Side-chain recognition between a minibinder and a tetratricopeptide repeat protein

The target was a tetratricopeptide repeat protein from Candidatus Lokiarchaeota archaeon, and the binder was a 70-residue minibinder.

Target: MTNEIDSLKNILKQNNKDIDIWIKLGYAYIQNLEYIKAIGAYNEALKLNPEDAINWHNLGYVYYEIEAYDKAIIALNEAIKINPKLAISWRELSSIYNDIENFEKAIETSKKALEINDRDECIWTNLGSAYYNTKQYDKAITSLKKALEIVPNLKFTEKVLKLAENAKKAKFGSKF

Starting design: MEYIFDGRWTSGDKRLRRRAVKLYHRLKERLAKDPGNKKILAVIEKMFAVLSKPSDPDEFEELIELAERV

Modelled complex:
């Protein structure tokens, strides 16, 4: 990893207009947990080609990792503008919107991601979590069970499912 | 899609991972001030092996506990 980063940096000293090397450097920095440096590399790549959905996505991912939510949303929306079928960008948006408690947008973006890839257990969990936090317990339970059907034993998903089931039970337990 | 990062994690898992990454960087700073500390180095190496790639989110809590104890 470090040797790969040094090699890529040396190539860029000789030719700093090679977009593929900037992309590789950004990705290597992500893998090396050096998120600020990854941002720098992706910005250089985007200066050379601003119409690259993958680079916008990766930039948004790194901004999310450092909790720069506004910048993450901007970058992910640029990725989606270029490639509206990029399900992983929609999923990252849904995760961000859950984190900042904009549950209506978390639901909206989760549904968009599911239109593209309905076999991603993390999107189903994000949707179910947003439904739980808006007290739509039946929809939450359905979504969370779908996630567990795809991948069993997801600890976070099971936790939210139990919370949603308990909340539904408490709501209807006073019905009589 | 070459060079696209996808950890495939829920928002809850990502929050745990971010905490583990912060602890990892704190341990690296401690090691720089105490470079012969084999216990810190061993924990750093274990954390990096998990955190540097897409990984099972169940490992993140274990890493946090390990990092906090050393």
């Amino acid at each position: 990893m470090t040797n790969e980063i040094d090699s890529l940096k040396n190539i860029l000293k000789q030719n700093n207009k090679d977009i593929d090397i900037w992309i590789k450097l950004g990705y290597a920095y992500i893998q090396n947990l050096e998120y600020i440096k990854a941002i720098g590399a992706y910005n250089e790549a985007l200066k050379l080609n601003p119409e690259d959905a993958i680079n916008w996505h990766n930039l948004g991912y790194v901004y999310y990792e450092i909790e720069a939510y506004d910048k993450a949303i901007i970058a992910l929306n640029e990725a989606i503008k270029i490639n509206p079928k990029l399900a992983i960008s929609w999923r990252e948006l849904s995760s961000i919107y859950n984190d900042i408690e904009n549950f209506e947008k978390a639901i909206e973006t989760s549904k968009k991601a599911l239109e593209i890839n309905d076999r991603d257990e993390c999107i189903w969990t994000n949707l179910g979590s947003a439904y739980y936090n808006t007290k739509q317990y039946d929809k939450a339970i359905t979504s969370l069970k779908k996630a567990l059907e795809i991948v069993p034993n997801l600890k976070f998903t099971e936790k939210v499912l139990k919370l949603a089931e308990n909340a539904k039970k408490a709501k209807f337990g006073s019905k009589f | 899609m070459e060079y696209i990062f996808d950890g495939r994690w829920t928002s809850g898992d990502k929050r745990l991972r971010r905490r583990a990454v912060k602890l990892y960087h704190r341990l690296k700073e401690r090691l720089a001030k105490d470079p012969g500390n084999k216990k810190i180095l061993a924990v750093i190496e274990k954390m990096f092996a998990v955190l540097s790639k897409p990984s099972d989110p169940d490992e993140f809590e274990e890493l946090i506990e390990l990092a906090e104890r050393v």

The binder's N-terminal loop lay along target Tyr27, Ile54, His57, Tyr61 and Ile88. Its first helix presented basic side chains to target Glu65, Glu67, Glu92 and Asp99, its first and second helices met at target Leu33, and its third touched target Lys155.

All structures and effects described here were computed, and none was confirmed by experiment. Each variant was compared with the parent sequence, the best design up to that point. Mutated residues are the binder's, and the partners they touch are the target's.

1. F5W/R17H. Phe5 had rested against target Tyr27, Ile30 and Tyr61, while Arg17 had bonded to Tyr35 and Glu65. The modelled interface improved, and this variant became the parent sequence. Trp5 kept those contacts, reached Gln31 and hydrogen-bonded to Tyr61; His17 held only Glu65. The larger indole plausibly filled the site better, although the two mutations were not separated.

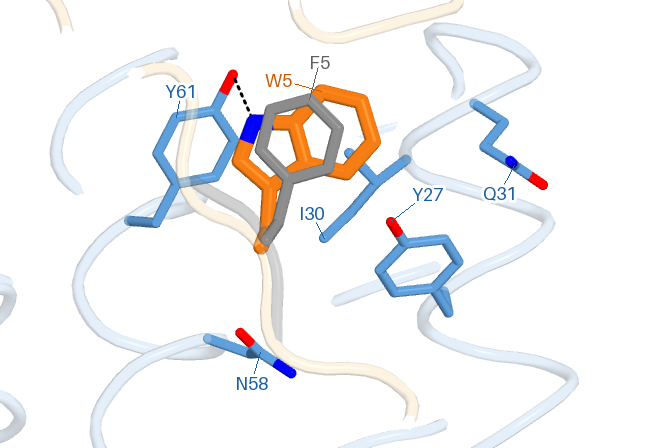
F5W beside target Tyr27, Ile30, Gln31 and Tyr61, with the old side chain gray, the new one orange and target residues blue. Only one of the repeated predictions is pictured each time, with dashes for its possible hydrogen bonds; the text goes by what most predictions agree on, which may be fewer bonds.

2. R8K/H17R. Arg8 had paired with target Glu121 and bonded to the Arg119 backbone; His17 had bonded to Glu65. Predicted affinity was essentially unchanged, and the parent sequence stayed. Lys8 kept the salt bridge but lost the backbone bond, while Arg17 engaged Tyr35, Tyr61 and Glu65. The changes may have cancelled or mattered little.

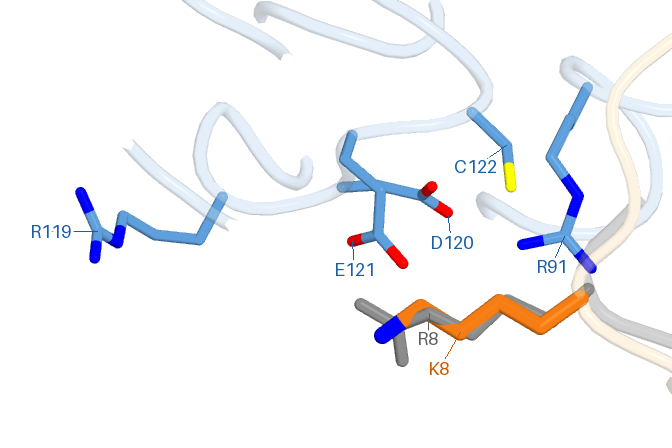
R8K near target Arg91, Arg119 and Glu121.

3. M1F/R18N. Met1 had touched target Ile54, and Arg18 had lain against Tyr64 and Glu65, forming salt bridges with Glu67 and Asp99. The pair was expected to reduce affinity and was dropped. Phe1 found no stable partner; Asn18 touched Glu67 and bonded to the Glu65 backbone. Losing a positive charge amid acidic residues was the likelier cost.

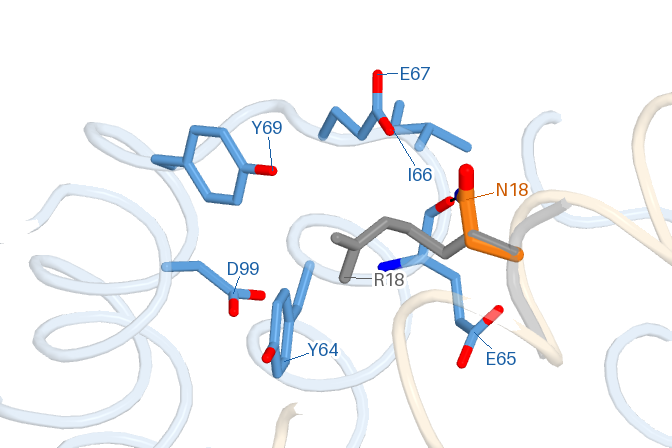
R18N among target Tyr64, Glu65, Glu67 and Asp99.

4. S11K/D58V. Ser11 had sat against target Ser95, its backbone bonded to Asn126, and Asp58 had touched Lys155. The modelled interface deteriorated sharply. Lys11 extended to Asn98, Asp99 and Phe156 without the original contacts, and Val58 lost its partner. Crowding at position 11 or loss of polarity at 58 could have been responsible.

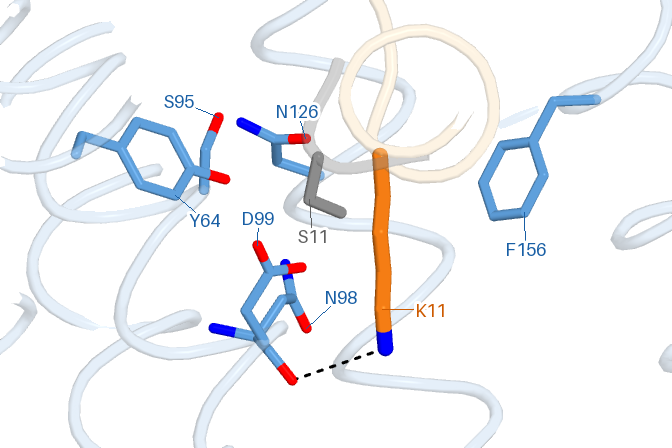
S11K near target Ser95, Asn98, Asp99, Asn126 and Phe156.

5. D6M/R18F/V21Y. Asp6 had touched target Ile88 and paired with Arg91, Arg18 had bridged Glu67 and Asp99, and Val21 had rested on Tyr35. Predicted affinity fell steeply. The binder could not be placed reliably, so the new contacts were unknown. Lost charge pairs and added bulk were possible causes.

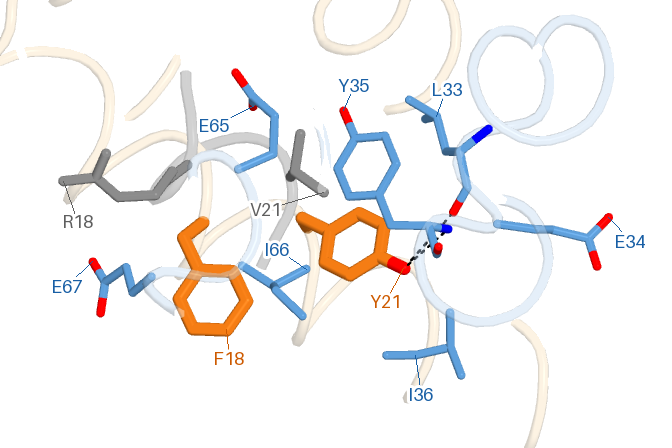
R18F and V21Y near target Leu33, Tyr35, Glu65 and Glu67.

6. S11H/R18Y/L51P. Ser11 had contacted target Ser95 and Asn126, Arg18 the acidic patch around Glu67, and Leu51 the side of Leu33. These mutations were expected to hurt badly, and the binding geometry became uncertain. Besides the loss of the arginine's charge, proline may have disrupted the binder's second helix, since it cannot donate a backbone hydrogen bond.

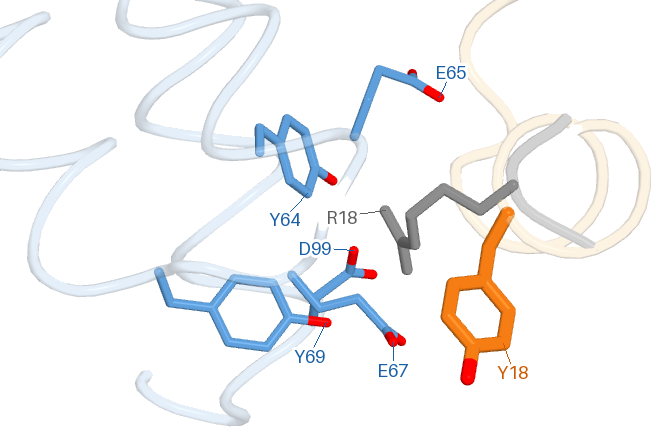
R18Y, laid onto the parent's pose, near target Tyr64, Glu65, Glu67 and Asp99.

7. R18A/V21W. The mutations replaced the arginine paired with target Glu67 and Asp99 and the valine against Tyr35. A large decrease in predicted affinity followed, with no dependable model of the complex. Alanine could not supply the salt bridges, and tryptophan may have been too bulky for the valine's place.

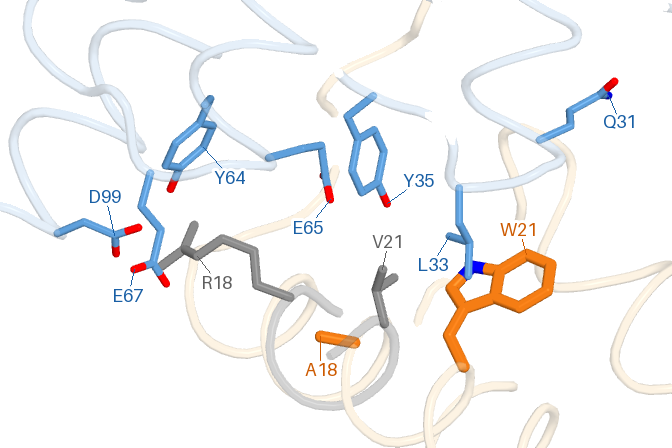
R18A and V21W near target Tyr35, Glu65, Glu67 and Asp99.

8. Y3V/W5Q/R18E/D58L. Tyr3 had covered target Ile23, Lys24 and Tyr27, and Trp5 the site by Ile30 and Tyr61; Arg18 had held Glu67 and Asp99, and Asp58 had met Lys155. The modelled interface deteriorated greatly, leaving the binder's position unresolved. Removing the aromatic rings and facing an acidic patch with glutamate were both plausible causes.

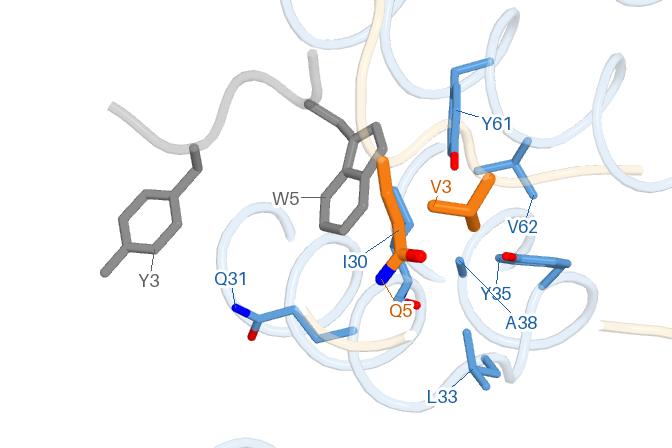
W5Q and Y3V, laid onto the parent's pose, with target Ile30, Gln31, Tyr35 and Tyr61.

9. I4L/H25F. Ile4 had nestled against target Ile54, His57 and Ile88; His25 had touched Leu33 and bonded to its backbone. Predicted affinity hardly moved, so neither mutation was adopted here. Leu4 reproduced the isoleucine's contacts, and Phe25 stayed on Leu33 without the hydrogen bond, suggesting that this bond was dispensable.

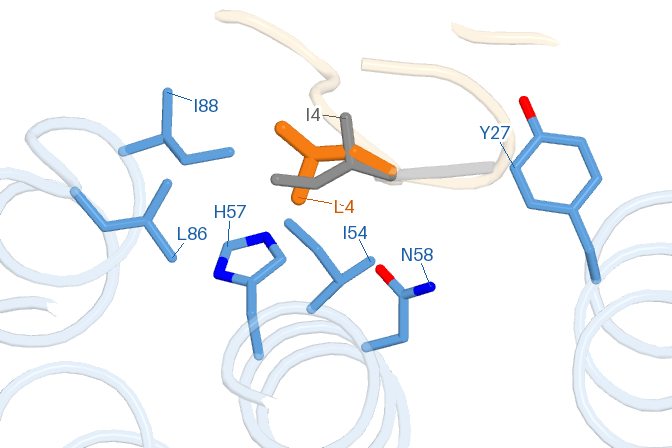
I4L among target Ile54, His57 and Ile88.

10. V21D/K22N. Val21 had leaned on target Tyr35, and Lys22 had paired with Glu67. This variant was expected to reduce affinity severely. Asp21 still touched Tyr35, but Asn22 made no lasting contact. Adding a negative charge and removing a positive one probably both worked against the nearby acidic surface.

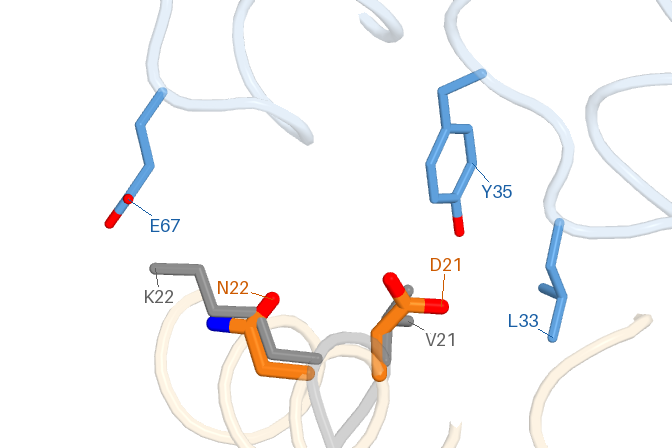
V21D and K22N beside target Leu33, Tyr35 and Glu67.

11. R18F/V21R. Arg18 had formed salt bridges with target Glu67 and Asp99, and Val21 had contacted Tyr35. Predicted affinity decreased greatly. Phe18 lay on Tyr64, Glu65 and Glu67, and Arg21 kept Tyr35 while pairing with Glu65. Farther away, binder Trp5, Asp6 and Arg8 each lost an interaction. A positive charge at 21 apparently could not substitute for one at 18.

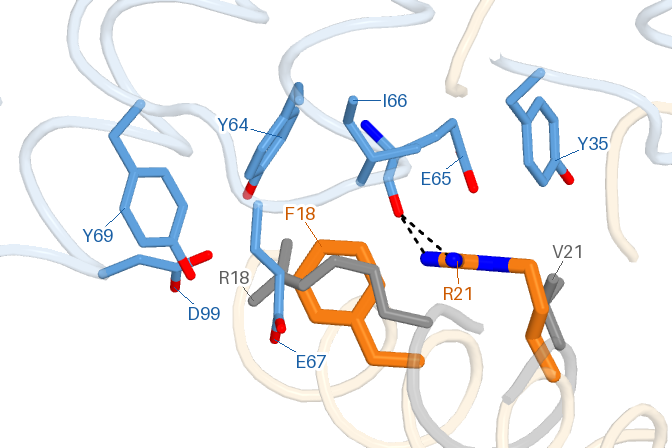
R18F and V21R near target Tyr35, Glu65, Glu67 and Asp99.

12. I4L/K14R/D58N. Ile4 had touched target Ile54, His57 and Ile88; Lys14 had lain on Tyr64 and paired with Glu65 and Glu92; Asp58 had met Lys155. The combination was expected to enhance affinity and became the parent sequence. Leu4 kept the same partners. Arg14 preserved the salt bridges and added packing and a hydrogen bond to the backbone of Tyr61, while Asn58 bonded to the Asn153 backbone. Since I4L had appeared in a neutral variant, the new polar contacts were the likelier source.

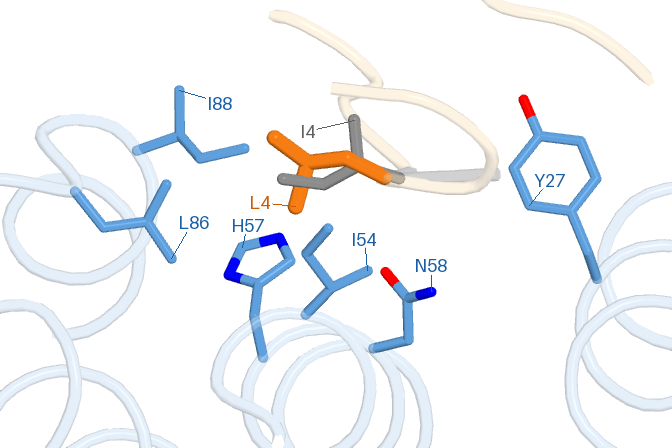
I4L with target Tyr27, Ile54, His57 and Ile88.

13. G7P/W9Y. Gly7 had only grazed target Arg91, and Trp9 had brushed Tyr61, Arg91, Ser95 and Cys122. The modelled interface improved, and both mutations were carried forward. Pro7 settled against Tyr61 and Tyr9 remained peripheral, although binder Arg8 lost its bond to the target Arg119 backbone. Proline may have added packing while stiffening the loop.

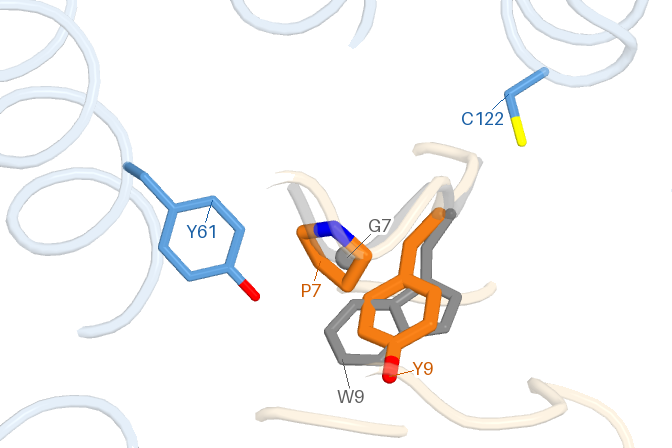
W9Y and G7P near target Tyr61 and Cys122.

14. M1S/D6A/T10S/R69A. Met1 had by now only skimmed target Ile54, Asp6 had contacted Ile88 and Arg91, Thr10 had touched Cys122, Thr125 and Phe156, and Arg69 had no regular partner. Predicted affinity increased, making this the parent sequence. Ala6 kept Ile88 but lost the salt bridge, Ser10 gave up Phe156, and Ser1 and Ala69 contributed little contact. The contacts did not explain the gain.

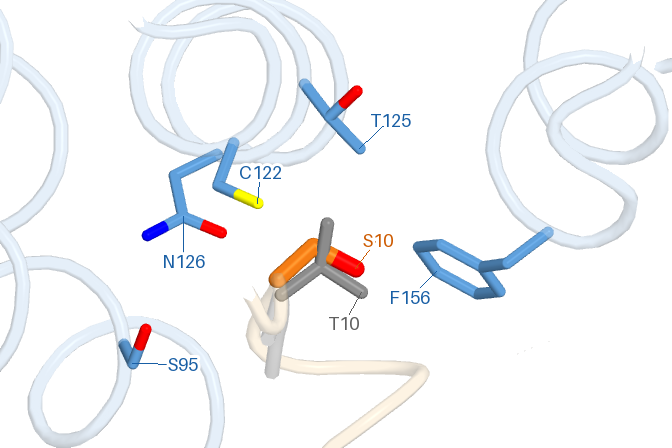
T10S near target Cys122, Thr125 and Phe156.

15. S10T/H17R. Ser10 had rested on target Cys122 and Thr125, and His17 had bonded to Glu65. These reversions were expected to hurt and were not kept. Thr10 regained Phe156 and Arg17 bonded to Tyr35 and Glu65, while binder Phe48 left target Leu33. Because H17R had appeared in a neutral variant, suspicion fell tentatively on the larger residue at 10.

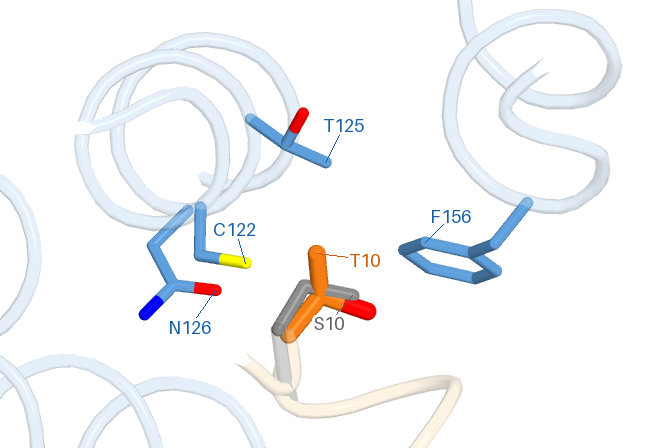
S10T beside target Cys122, Thr125, Asn126 and Phe156.

16. E2F/L4Q. Glu2 had made only glancing contact with target Tyr27, and Leu4 had sat against Ile54, His57 and Ile88. The modelled interface held about level, and the parent sequence was retained. Phe2 brushed Ile54, while Gln4 kept both isoleucines but lost His57. Position 4 thus seemed to tolerate a polar side chain of similar size.

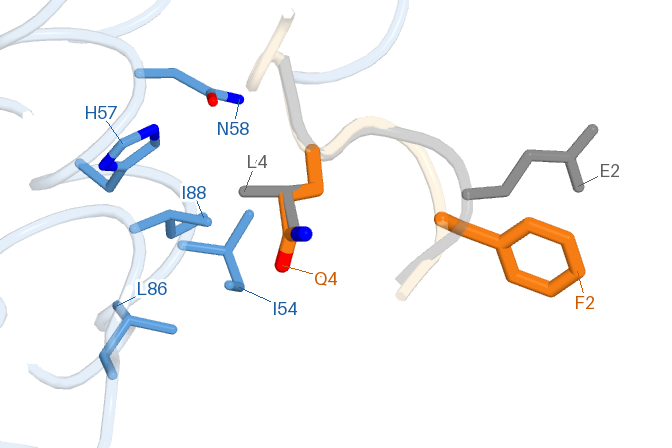
L4Q and E2F near target Ile54, His57 and Ile88.

17. E2R/Y3T/S10E/E61L. Glu2 and Glu61 had lightly touched target Tyr27 and Lys155, respectively; Tyr3 had covered Ile23, Lys24 and Tyr27, and Ser10 had met Cys122 and Thr125. Predicted affinity decreased. Thr3 kept its backbone bond to target Asn58 but packed only on Ile23, Glu10 reached Phe156, Arg2 stayed marginal and Leu61 made no stable contact. The missing aromatic ring or the enlarged residue at 10 may have accounted for the loss.

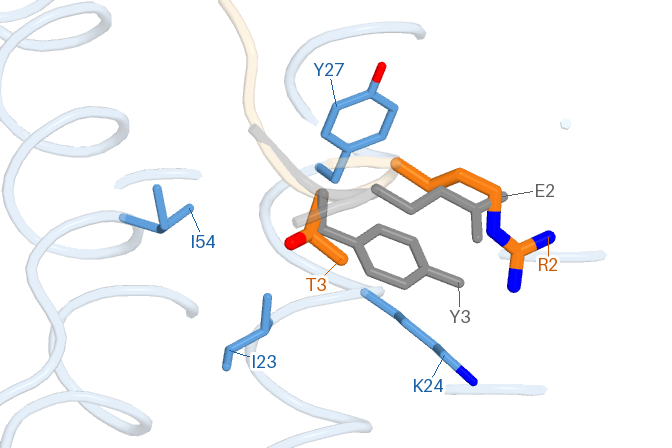
Y3T and E2R near target Ile23, Lys24 and Tyr27.

18. E2D/R18H/Y24H/L51F. Glu2 had grazed target Tyr27, Arg18 had contacted Glu65 and Glu67 and paired with Asp99, and Tyr24 and Leu51 had flanked Leu33. The modelled interface deteriorated. His24 and Phe51 stayed on Leu33, and Asp2 brushed Ile54. His18 bonded to Glu67 and the Glu65 backbone but lacked the Asp99 salt bridge, a likely cost given that histidine is shorter and largely uncharged.

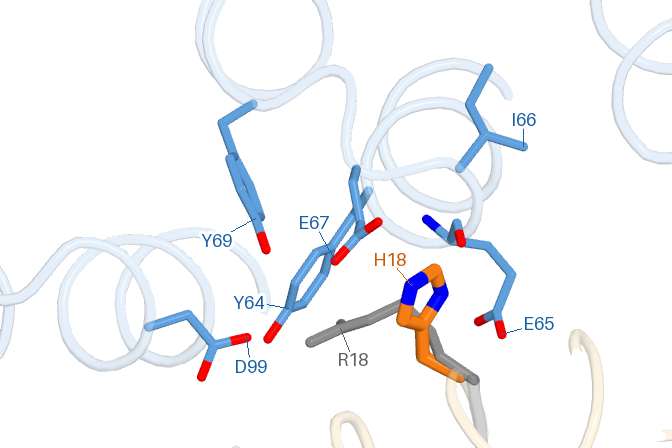
R18H among target Glu65, Glu67 and Asp99.

Variant 14 was the best design overall, carrying M1S/I4L/F5W/D6A/G7P/W9Y/T10S/K14R/R17H/D58N/R69A. Its complex was modelled with confidence, and its predicted affinity was far above that of the starting design.

Final design: SEYLWAPRYSSGDRRLHRRAVKLYHRLKERLAKDPGNKKILAVIEKMFAVLSKPSDPNEFEELIELAEAV

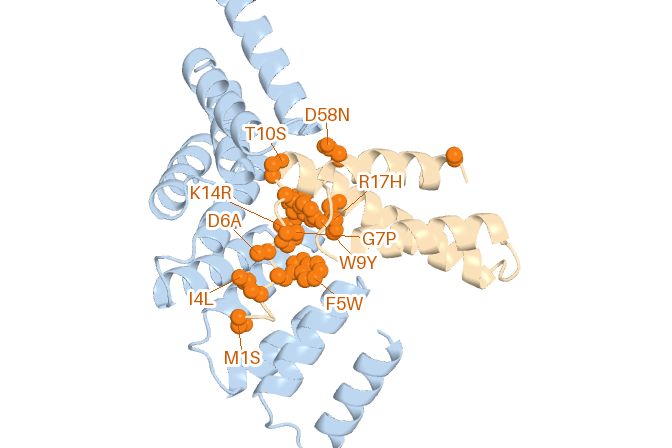
The final complex, with the target pale blue, the binder pale orange and side chains that differ from the start as orange spheres.

The predictions favored a binder whose N-terminal loop bonded through its backbone to target His57 and Asn58 and laid aromatic rings, Tyr3 and Trp5, over the surface from target Ile23 to Tyr61. They also favored proline at binder position 7, small serines at 10 and 11, and a polar residue at 58, preferably asparagine, near target Asn153 and Lys155. Along the first helix, binder Arg14, Arg15, Arg18 and Lys22 complemented target Glu65, Glu67, Glu92 and Asp99, while compact Val21 rested on target Tyr35. Binder Tyr24, His25, Phe48 and Leu51 surrounded target Leu33, and positions 2, 4 and 25 appeared tolerant.

Because mutations always came in groups, these preferences remained inferences. The clearest was to keep Arg18, since every variant replacing it lowered predicted affinity. The predictions also argued against bulky or charged residues at 21, larger ones at 10 or 11, nonpolar ones at 58, loss of the rings at 3 and 5, and proline within the second helix.